The target was a restriction endonuclease from Burkholderiales.

Target sequence: MRRIPREWLQYQYLDPEKILLGLREIARTFPLHELHYHSRTLRTRNLRKYGEGRQAALFCFGMSQALGTKVSFAQVERQDYDLVATYELDGDVNFVPVQLKEWAPDFLPSPEPLQVALDKLAKYADSNDLVVAFHLNRETKVTLSELSLPRSIGGLWFYGCTEPSQNHWTLIGDLLKEAVAYEFVHPEV

Starting nanobody sequence: QVQLQESGGGLVQAGGSLRLSCAASGRTDSIKKMGWFRQAPGKEREFVAAILFAFGLINYADSVKGRFTISRDNAKNTVYLQMNSLKPEDTAVYYCAANLSLGSLTDFDYWGQGTQVTVSS

The predicted pose of the binder on its target:
């Protein structure tokens, strides 16, 4: 049984609902896309952190719907995971390291096959407590039963939006077990 | 309300092919997944294939992998099951299924009337 690092107990955990509401308000009043001449390829450190914050909140909000309890998160500056998620279930407090990944982002004209992206997860050796959350940006026509999945991580989830408004989201996992599909709706004021 | 109508069943020789169609009507804009099940005489209905409308994710039963292909047209009202390399054990009534919510990949609330597929040796 792996002990929880002391720093995880000391992080400031954020409510994903509040984060998503805040980010949508920023996007509504300051549409960054319209102000940047290279918006589809703009990958400064600050924009990556903003995007990772949104992805963290989307995944954790979706997980809160799937688990029926609030899932809060702390973004971290580490190479082996991007955030720690925490939730209480059945009287137990859980802490889960999460690595965020993205497949077929809109700025790529020819995305790699999903299986190739999944194969790269082999780099996470001896990571049986790590959950990988893969944001799927496009329709795939992928057969779930034909995917070769990593054995060295603790969980694998897909999530993404089925519509241009970015309101109706799908979360699928745990793919390393018997996967279930969940729906969630982006929070609104 | 969703109504489902299967077509394309029939008699075919072993090694042959059939293509089943399922047309959905009613609240089709609310459909989140569609799939195919089959029931042979004296057996429980079993899962064959499903397609989730989110991302086009597909699942097959092990017994049909590599031989059957599920697909959906762009209108999102019709799904197909292309059945190749048919075997006598594929003989069954094939049912189209749909659901207005996700969940388990094999849980469906709406069912068609079924279409008979008979594979002769």
């Amino acid at each position: 049984m792996r002990r929880i690092p002391r720093e995880w107990l000391q992080y400031q955990y954020l409510d994903p609902e509040k984060i998503l509401l805040g980010l949508r308000e920023i996007a509504r009043t300051f549409p960054l896309h319209e102000l940047h001449y290279h918006s589809r390829t703009l990958r400064t450190r600050n924009l990556r952190k903003y995007g990772e914050g949104r992805q963290a909140a989307l995944f954790c909000f979706g997980m809160s719907q799937a688990l029926g309890t609030k899932v809060s998160f702390a973004q971290v500056e580490r190479q082996d995971y991007d955030l720690v998620a925490t939730y209480e279930l059945d009287g137990d407090v859980n802490f889960v390291p999460v690595q965020l990944k993205e497949w077929a982002p809109d700025f790529l004209p020819s995305p790699e096959p999903l299986q190739v992206a999944l194969d790269k997860l082999a780099k996470y050796a001896d990571s049986n407590d790590l959950v990988v959350a893969f944001h799927l940006n496009r329709e795939t026509k992928v057969t779930l039963s034909e995917l070769s999945l990593p054995r060295s991580i603790g969980g694998l989830w897909f999530y993404g939006c089925t519509e241009p408004s970015q309101n109706h989201w799908t979360l699928i996992g745990d793919l390393l077990k018997e996967a279930v599909a969940y729906e969630f709706v982006h929070p609104e004021v | 309300q969703v109504q489902l109508q299967e077509s394309g069943g029939g008699l075919v020789q072993a090694g042959g092919s059939l293509r089943l169609s399922c047309a959905a009507s009613g609240r089709t804009d609310s459909i989140k997944k569609m799939g195919w099940f089959r029931q042979a005489p004296g057996k429980e209905r079993e899962f064959v294939a499903a397609i989730l409308f989110a991302f086009g994710l597909i699942n097959y039963a092990d017994s049909v992998k590599g031989r059957f292909t599920i697909s959906r047209d762009n209108a999102k009202n019709t799904v197909y099951l292309q059945m190749n390399s048919l075997k006598p054990e594929d003989t069954a009534v094939y049912y189209c299924a749909a659901n207005l919510s996700l969940g388990s990949l094999t849980d469906f609330d709406y069912w068609g009337q079924g279409t008979q597929v008979t594979v002769s040796s």

All structures and changes in binding described here were computed, and none was measured.

The first mutant, S104T in the nanobody's CDR3, was predicted to bind the target about as well as the starting design. S104 had only grazed target V180, and threonine made similarly marginal contact with target A179 and V180. Binder L57 picked up a contact with target I172, to no evident benefit. The starting design remained the template, the best design so far, on which the next swap was made.

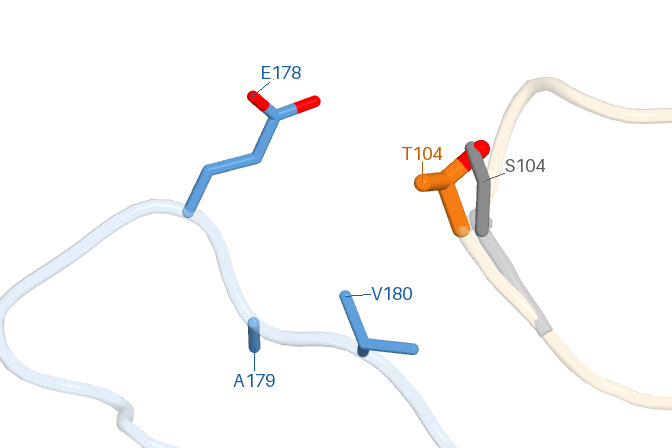
S104T near target E178, A179 and V180, with the old side chain in gray, the new one in orange and target residues in blue. The close-ups each come from a single predicted structure, whose polar contacts are dashed; the text goes by what most predictions agree on, which may be fewer bonds.

When L100V was introduced into CDR3, the modelled complex was about as tight as before. Leucine and the shorter, branched valine each only brushed target E183, so there was probably little interaction at this position to gain or lose. The template kept L100.

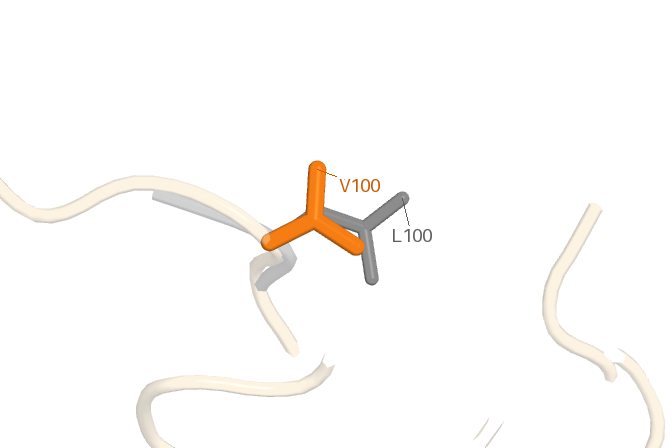
The L100V swap, with no target residue close enough to be drawn.

With L105V, also in CDR3, predicted binding became far worse. L105 had made only faint contact with target L144 and A179, and the mutant could not be placed on the target with confidence, leaving no new contacts to compare. The longer leucine may have helped to seat the loop, but its contacts did not explain so large a loss. The swap was discarded.

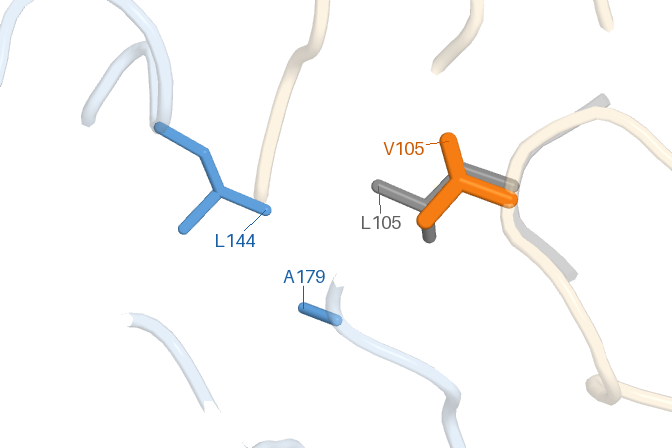
The L105V swap, shown with target L144 and A179.

S104R appeared beneficial to computed binding. Where serine had merely skirted target V180, arginine reached out from CDR3 to form a salt bridge with target E178, and binder K65 in the framework came into contact with target S145. Since threonine had made no difference here, the gain plausibly came from a side chain that was both positively charged and long enough to meet the glutamate. This mutant became the template.

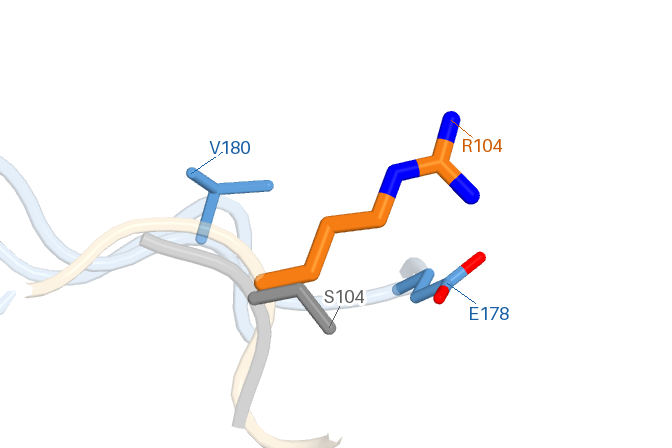
The S104R swap, shown with target E178 and V180.

The modelled interface of the CDR2 mutant F55L was better than that of the template. F55 had rested against target L136, G160, T162 and T170, with backbone hydrogen bonds to target T140 and K141. Leucine retained the G160 and T170 contacts and a backbone bond with T140. Elsewhere, the backbone of binder Y60 gained a hydrogen bond to target S145, while binder A54 lost contact with target T170. Removing the bulky ring may have let CDR2 settle more comfortably, and L55 was carried forward with R104.

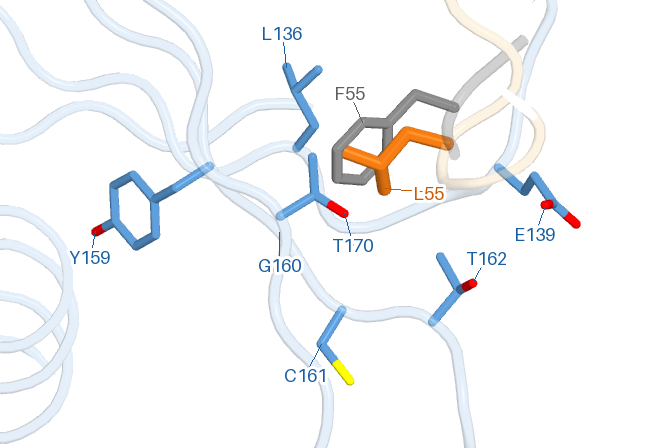
The F55L swap among target residues including L136, G160, T162 and T170.

After S101N in CDR3, the interface was predicted to be about as stable as before. Neither serine nor asparagine held a lasting contact with the target. Backbone hydrogen bonds appeared from binder L55 to target T140 and from binder G56 to target K141, and the one from binder Y60 to target S145 disappeared, with no apparent net effect. The template kept S101.

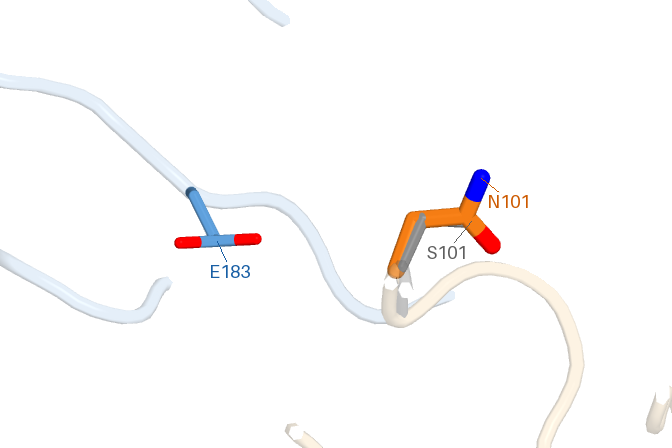
The S101N swap, shown with target E183.

The CDR3 mutant G103Y was expected to bind far less avidly than the template. G103 had formed a backbone-to-backbone hydrogen bond with A181, in a strand of the target. Tyrosine preserved that bond and laid its side chain against target V180 and Y182. Binder A54, L55 and G56 gained backbone hydrogen bonds, but binder Y60 lost its bond to target S145 and binder L105 lost contact with target I172. The added contacts may have come at the cost of a loop shape or close approach that glycine allowed. G103 was retained.

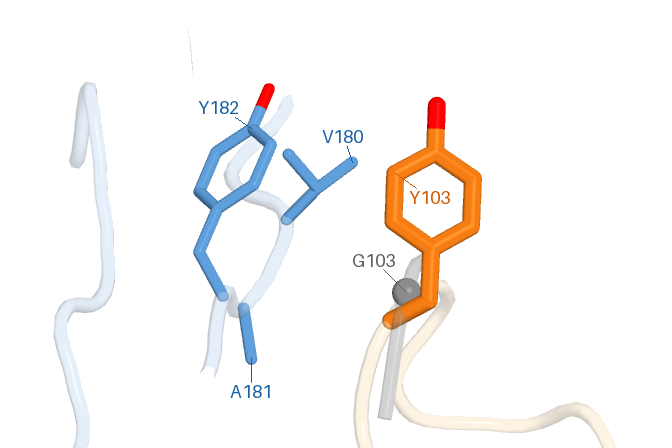
The G103Y swap beside target V180, A181 and Y182.

When L52Y was introduced into CDR2, the predicted strength of the complex was essentially no different. L52 had lain just within reach of target I172 and A181, whereas tyrosine found no consistent partner. Binder A54 regained contact with target T170, and binder L55 lost its backbone bond with target T140. The aromatic ring seemed to offer nothing at this peripheral site and was not adopted.

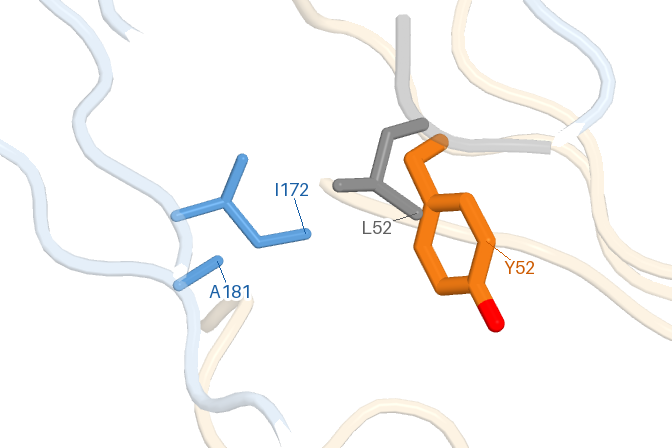
The L52Y swap, shown with target I172 and A181.

In the case of L57N in CDR2, computed binding got much worse. L57 had nestled against the hydrophobic target residues L144 and I172. Asparagine still touched both, although binder L105 lost its own contact with target I172. A polar amide gives up water on entering such a patch and gets no hydrogen bonds from these side chains in return, which probably explains why similar contacts served so much less well. The template kept L57.

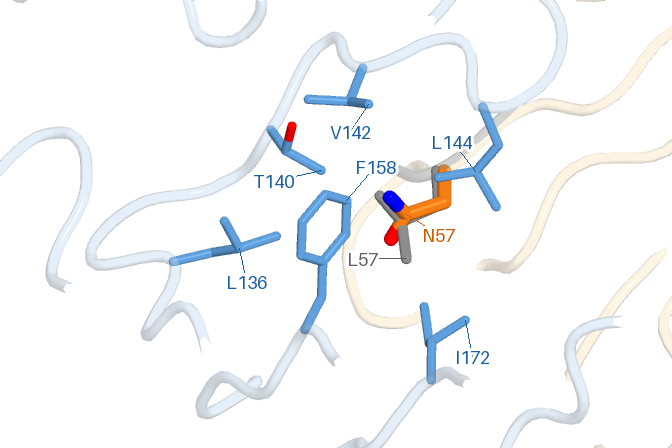
The L57N swap among target residues including V142, L144, F158 and I172.

L102F in CDR3 appeared detrimental to predicted binding. Both leucine and phenylalanine lay against target A181 and E183, and the mutant also gained a contact between binder A54 and target T170 and a backbone hydrogen bond from binder L55 to target T140. These contacts did not account for the decline, though the rigid ring may have fitted the strand less well. The swap was dropped.

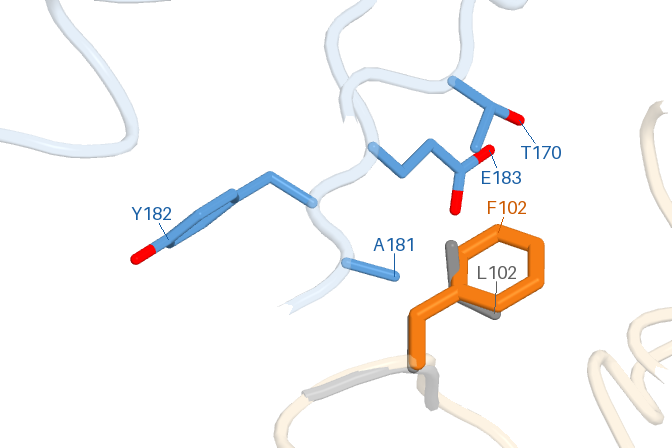
The L102F swap, shown with target T170, A181, Y182 and E183.

The modelled interface of the CDR2 mutant N59I was roughly equal to that of the template. N59 had only skimmed L144 and S145, in a helical part of the target. Isoleucine made firmer contact with target L144, and binder L105 settled against target A179. The extra hydrophobic contact brought no evident advantage, so N59 stayed.

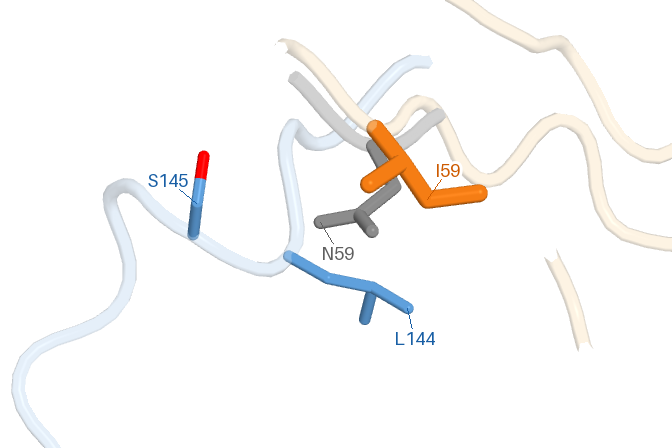
The N59I swap beside target L144 and S145.

After G103E in CDR3, the interface was predicted to be far less stable. The backbone hydrogen bond with target A181 again survived, and the backbone of binder A54 gained one to target T162, so no lost contact explained the result. With both an aromatic and an acidic replacement faring so poorly, the simplest inference was that this position needed the small size or backbone freedom of glycine. The template was unchanged.

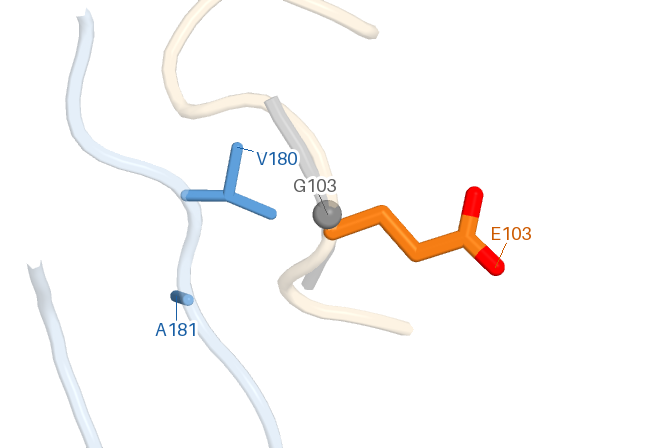
The G103E swap beside target V180 and A181.

The CDR2 mutant L52I was expected to bind about as well as the template. Like leucine, isoleucine made only glancing contact with target I172 and A181, while binder L55 added a backbone hydrogen bond to target T140. Together with L52Y, this suggested that side-chain shape mattered little at binder position 52. Leucine was kept.

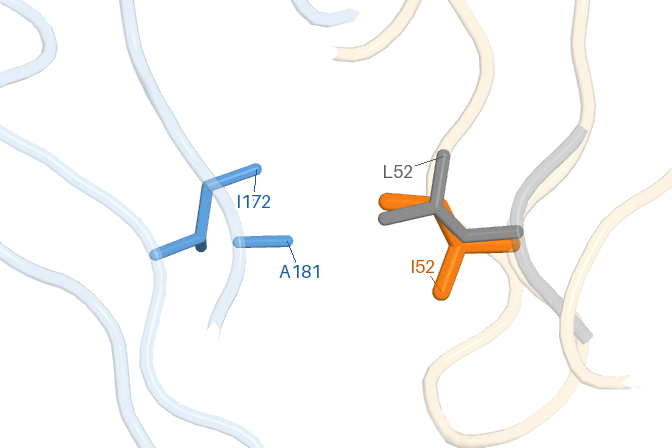
The L52I swap, shown with target I172 and A181.

When G56E was introduced into CDR2, the modelled complex was tighter. G56 had hovered at the edge of the target loop running from E139 to V142. Glutamate lay against target K141 and formed a backbone-to-backbone hydrogen bond with target V142. Binder A54 also gained a backbone bond to target T162, while binder L55 lost its bond with target T140. Closer pairing with the loop probably helped, as might the opposite charges of glutamate and lysine, although no salt bridge was seen. E56 joined L55 and R104 in the template.

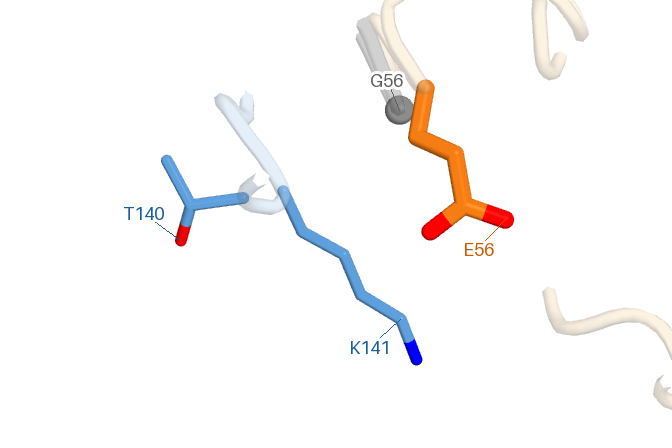
The G56E swap beside target T140 and K141.

With L55S in CDR2, predicted binding stayed about where it was. L55 had contacted target G160 and T170, and serine retained only T170. Binder A54 exchanged its hydrogen bond to target T162 for a simple contact, binder E56 lost its backbone bond with target V142, and binder R104 added close contact with target E178. Since serine matched leucine here, the earlier gain from F55L more likely reflected removal of the ring than a need for leucine itself. The template kept L55.

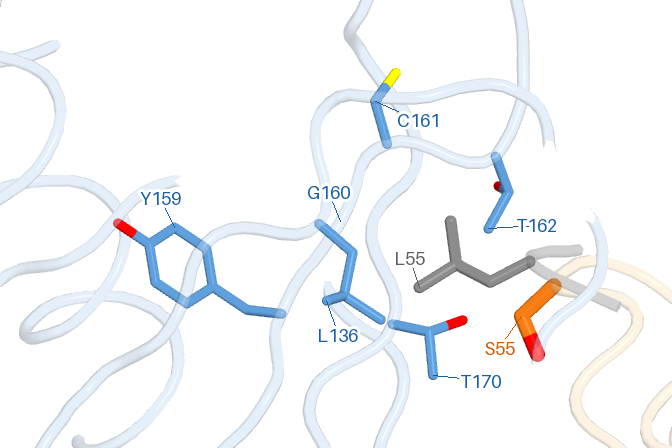
The L55S swap among target residues including L136, G160, T162 and T170.

N59Y in CDR2 appeared inconsequential for computed binding. Tyrosine leaned on target L144 and S145, which asparagine had scarcely reached. As with isoleucine, fuller contact at this position did not translate into a better design, and the swap was not carried forward.

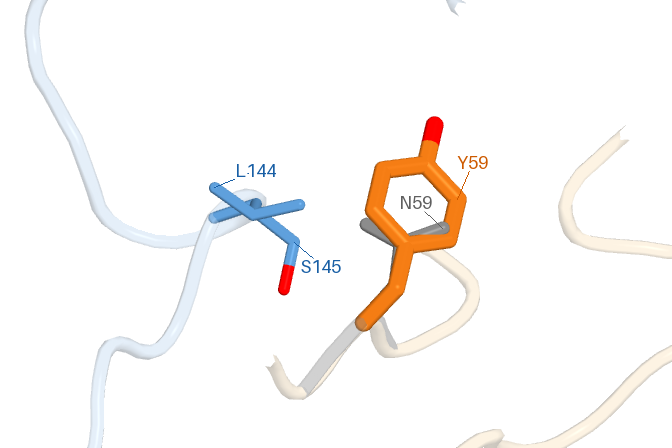
The N59Y swap beside target L144 and S145.

The best design overall combined F55L, G56E and S104R. It was predicted to bind far better than the starting nanobody, and its interface was modelled with confidence.

Final nanobody sequence: QVQLQESGGGLVQAGGSLRLSCAASGRTDSIKKMGWFRQAPGKEREFVAAILFALELINYADSVKGRFTISRDNAKNTVYLQMNSLKPEDTAVYYCAANLSLGRLTDFDYWGQGTQVTVSS

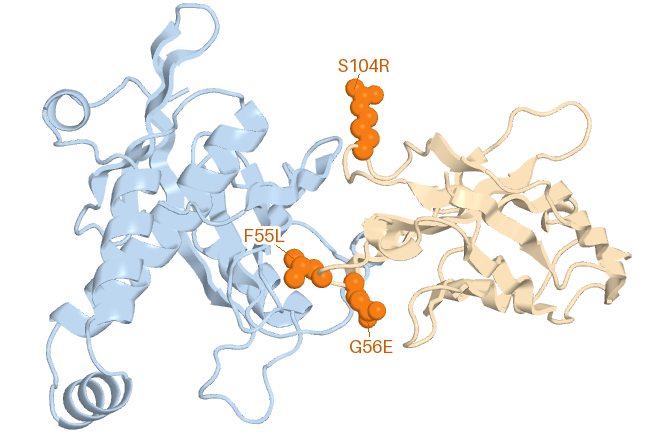
The whole final complex, with the target in pale blue, the binder in pale orange and the side chains changed by F55L, G56E and S104R as orange spheres.

Taken together, the predictions favored a binder that paired its backbone with two stretches of the target. At the first, binder E56 and I58 hydrogen-bonded to the backbone of target V142, and I58 also to that of target L144, while the framework residues Y60 and K65 bonded to target S145. At the second, binder G103 paired with target A181, near a salt bridge from K32 in CDR1 to target E183. Binder K32, I58, Y60 and K65 were never swapped, so their importance rested on modelled contacts alone.

Among side chains, the predictions favored leucine at binder position 57 for the hydrophobic patch of target V142, L144 and I172, at 105 beside target I172, and at 102 along target A181 to E183. They also favored glycine at binder position 103, arginine at 104 to reach target E178, glutamate at 56 beside target K141, and something smaller than phenylalanine at 55. The changes to avoid most were a bulky or acidic residue at 103, polar asparagine at 57 and the shorter valine at 105, followed by phenylalanine at 102. The swaps tried at binder positions 52, 59, 100 and 101 made little predicted difference, and added contact alone was a poor guide to improvement.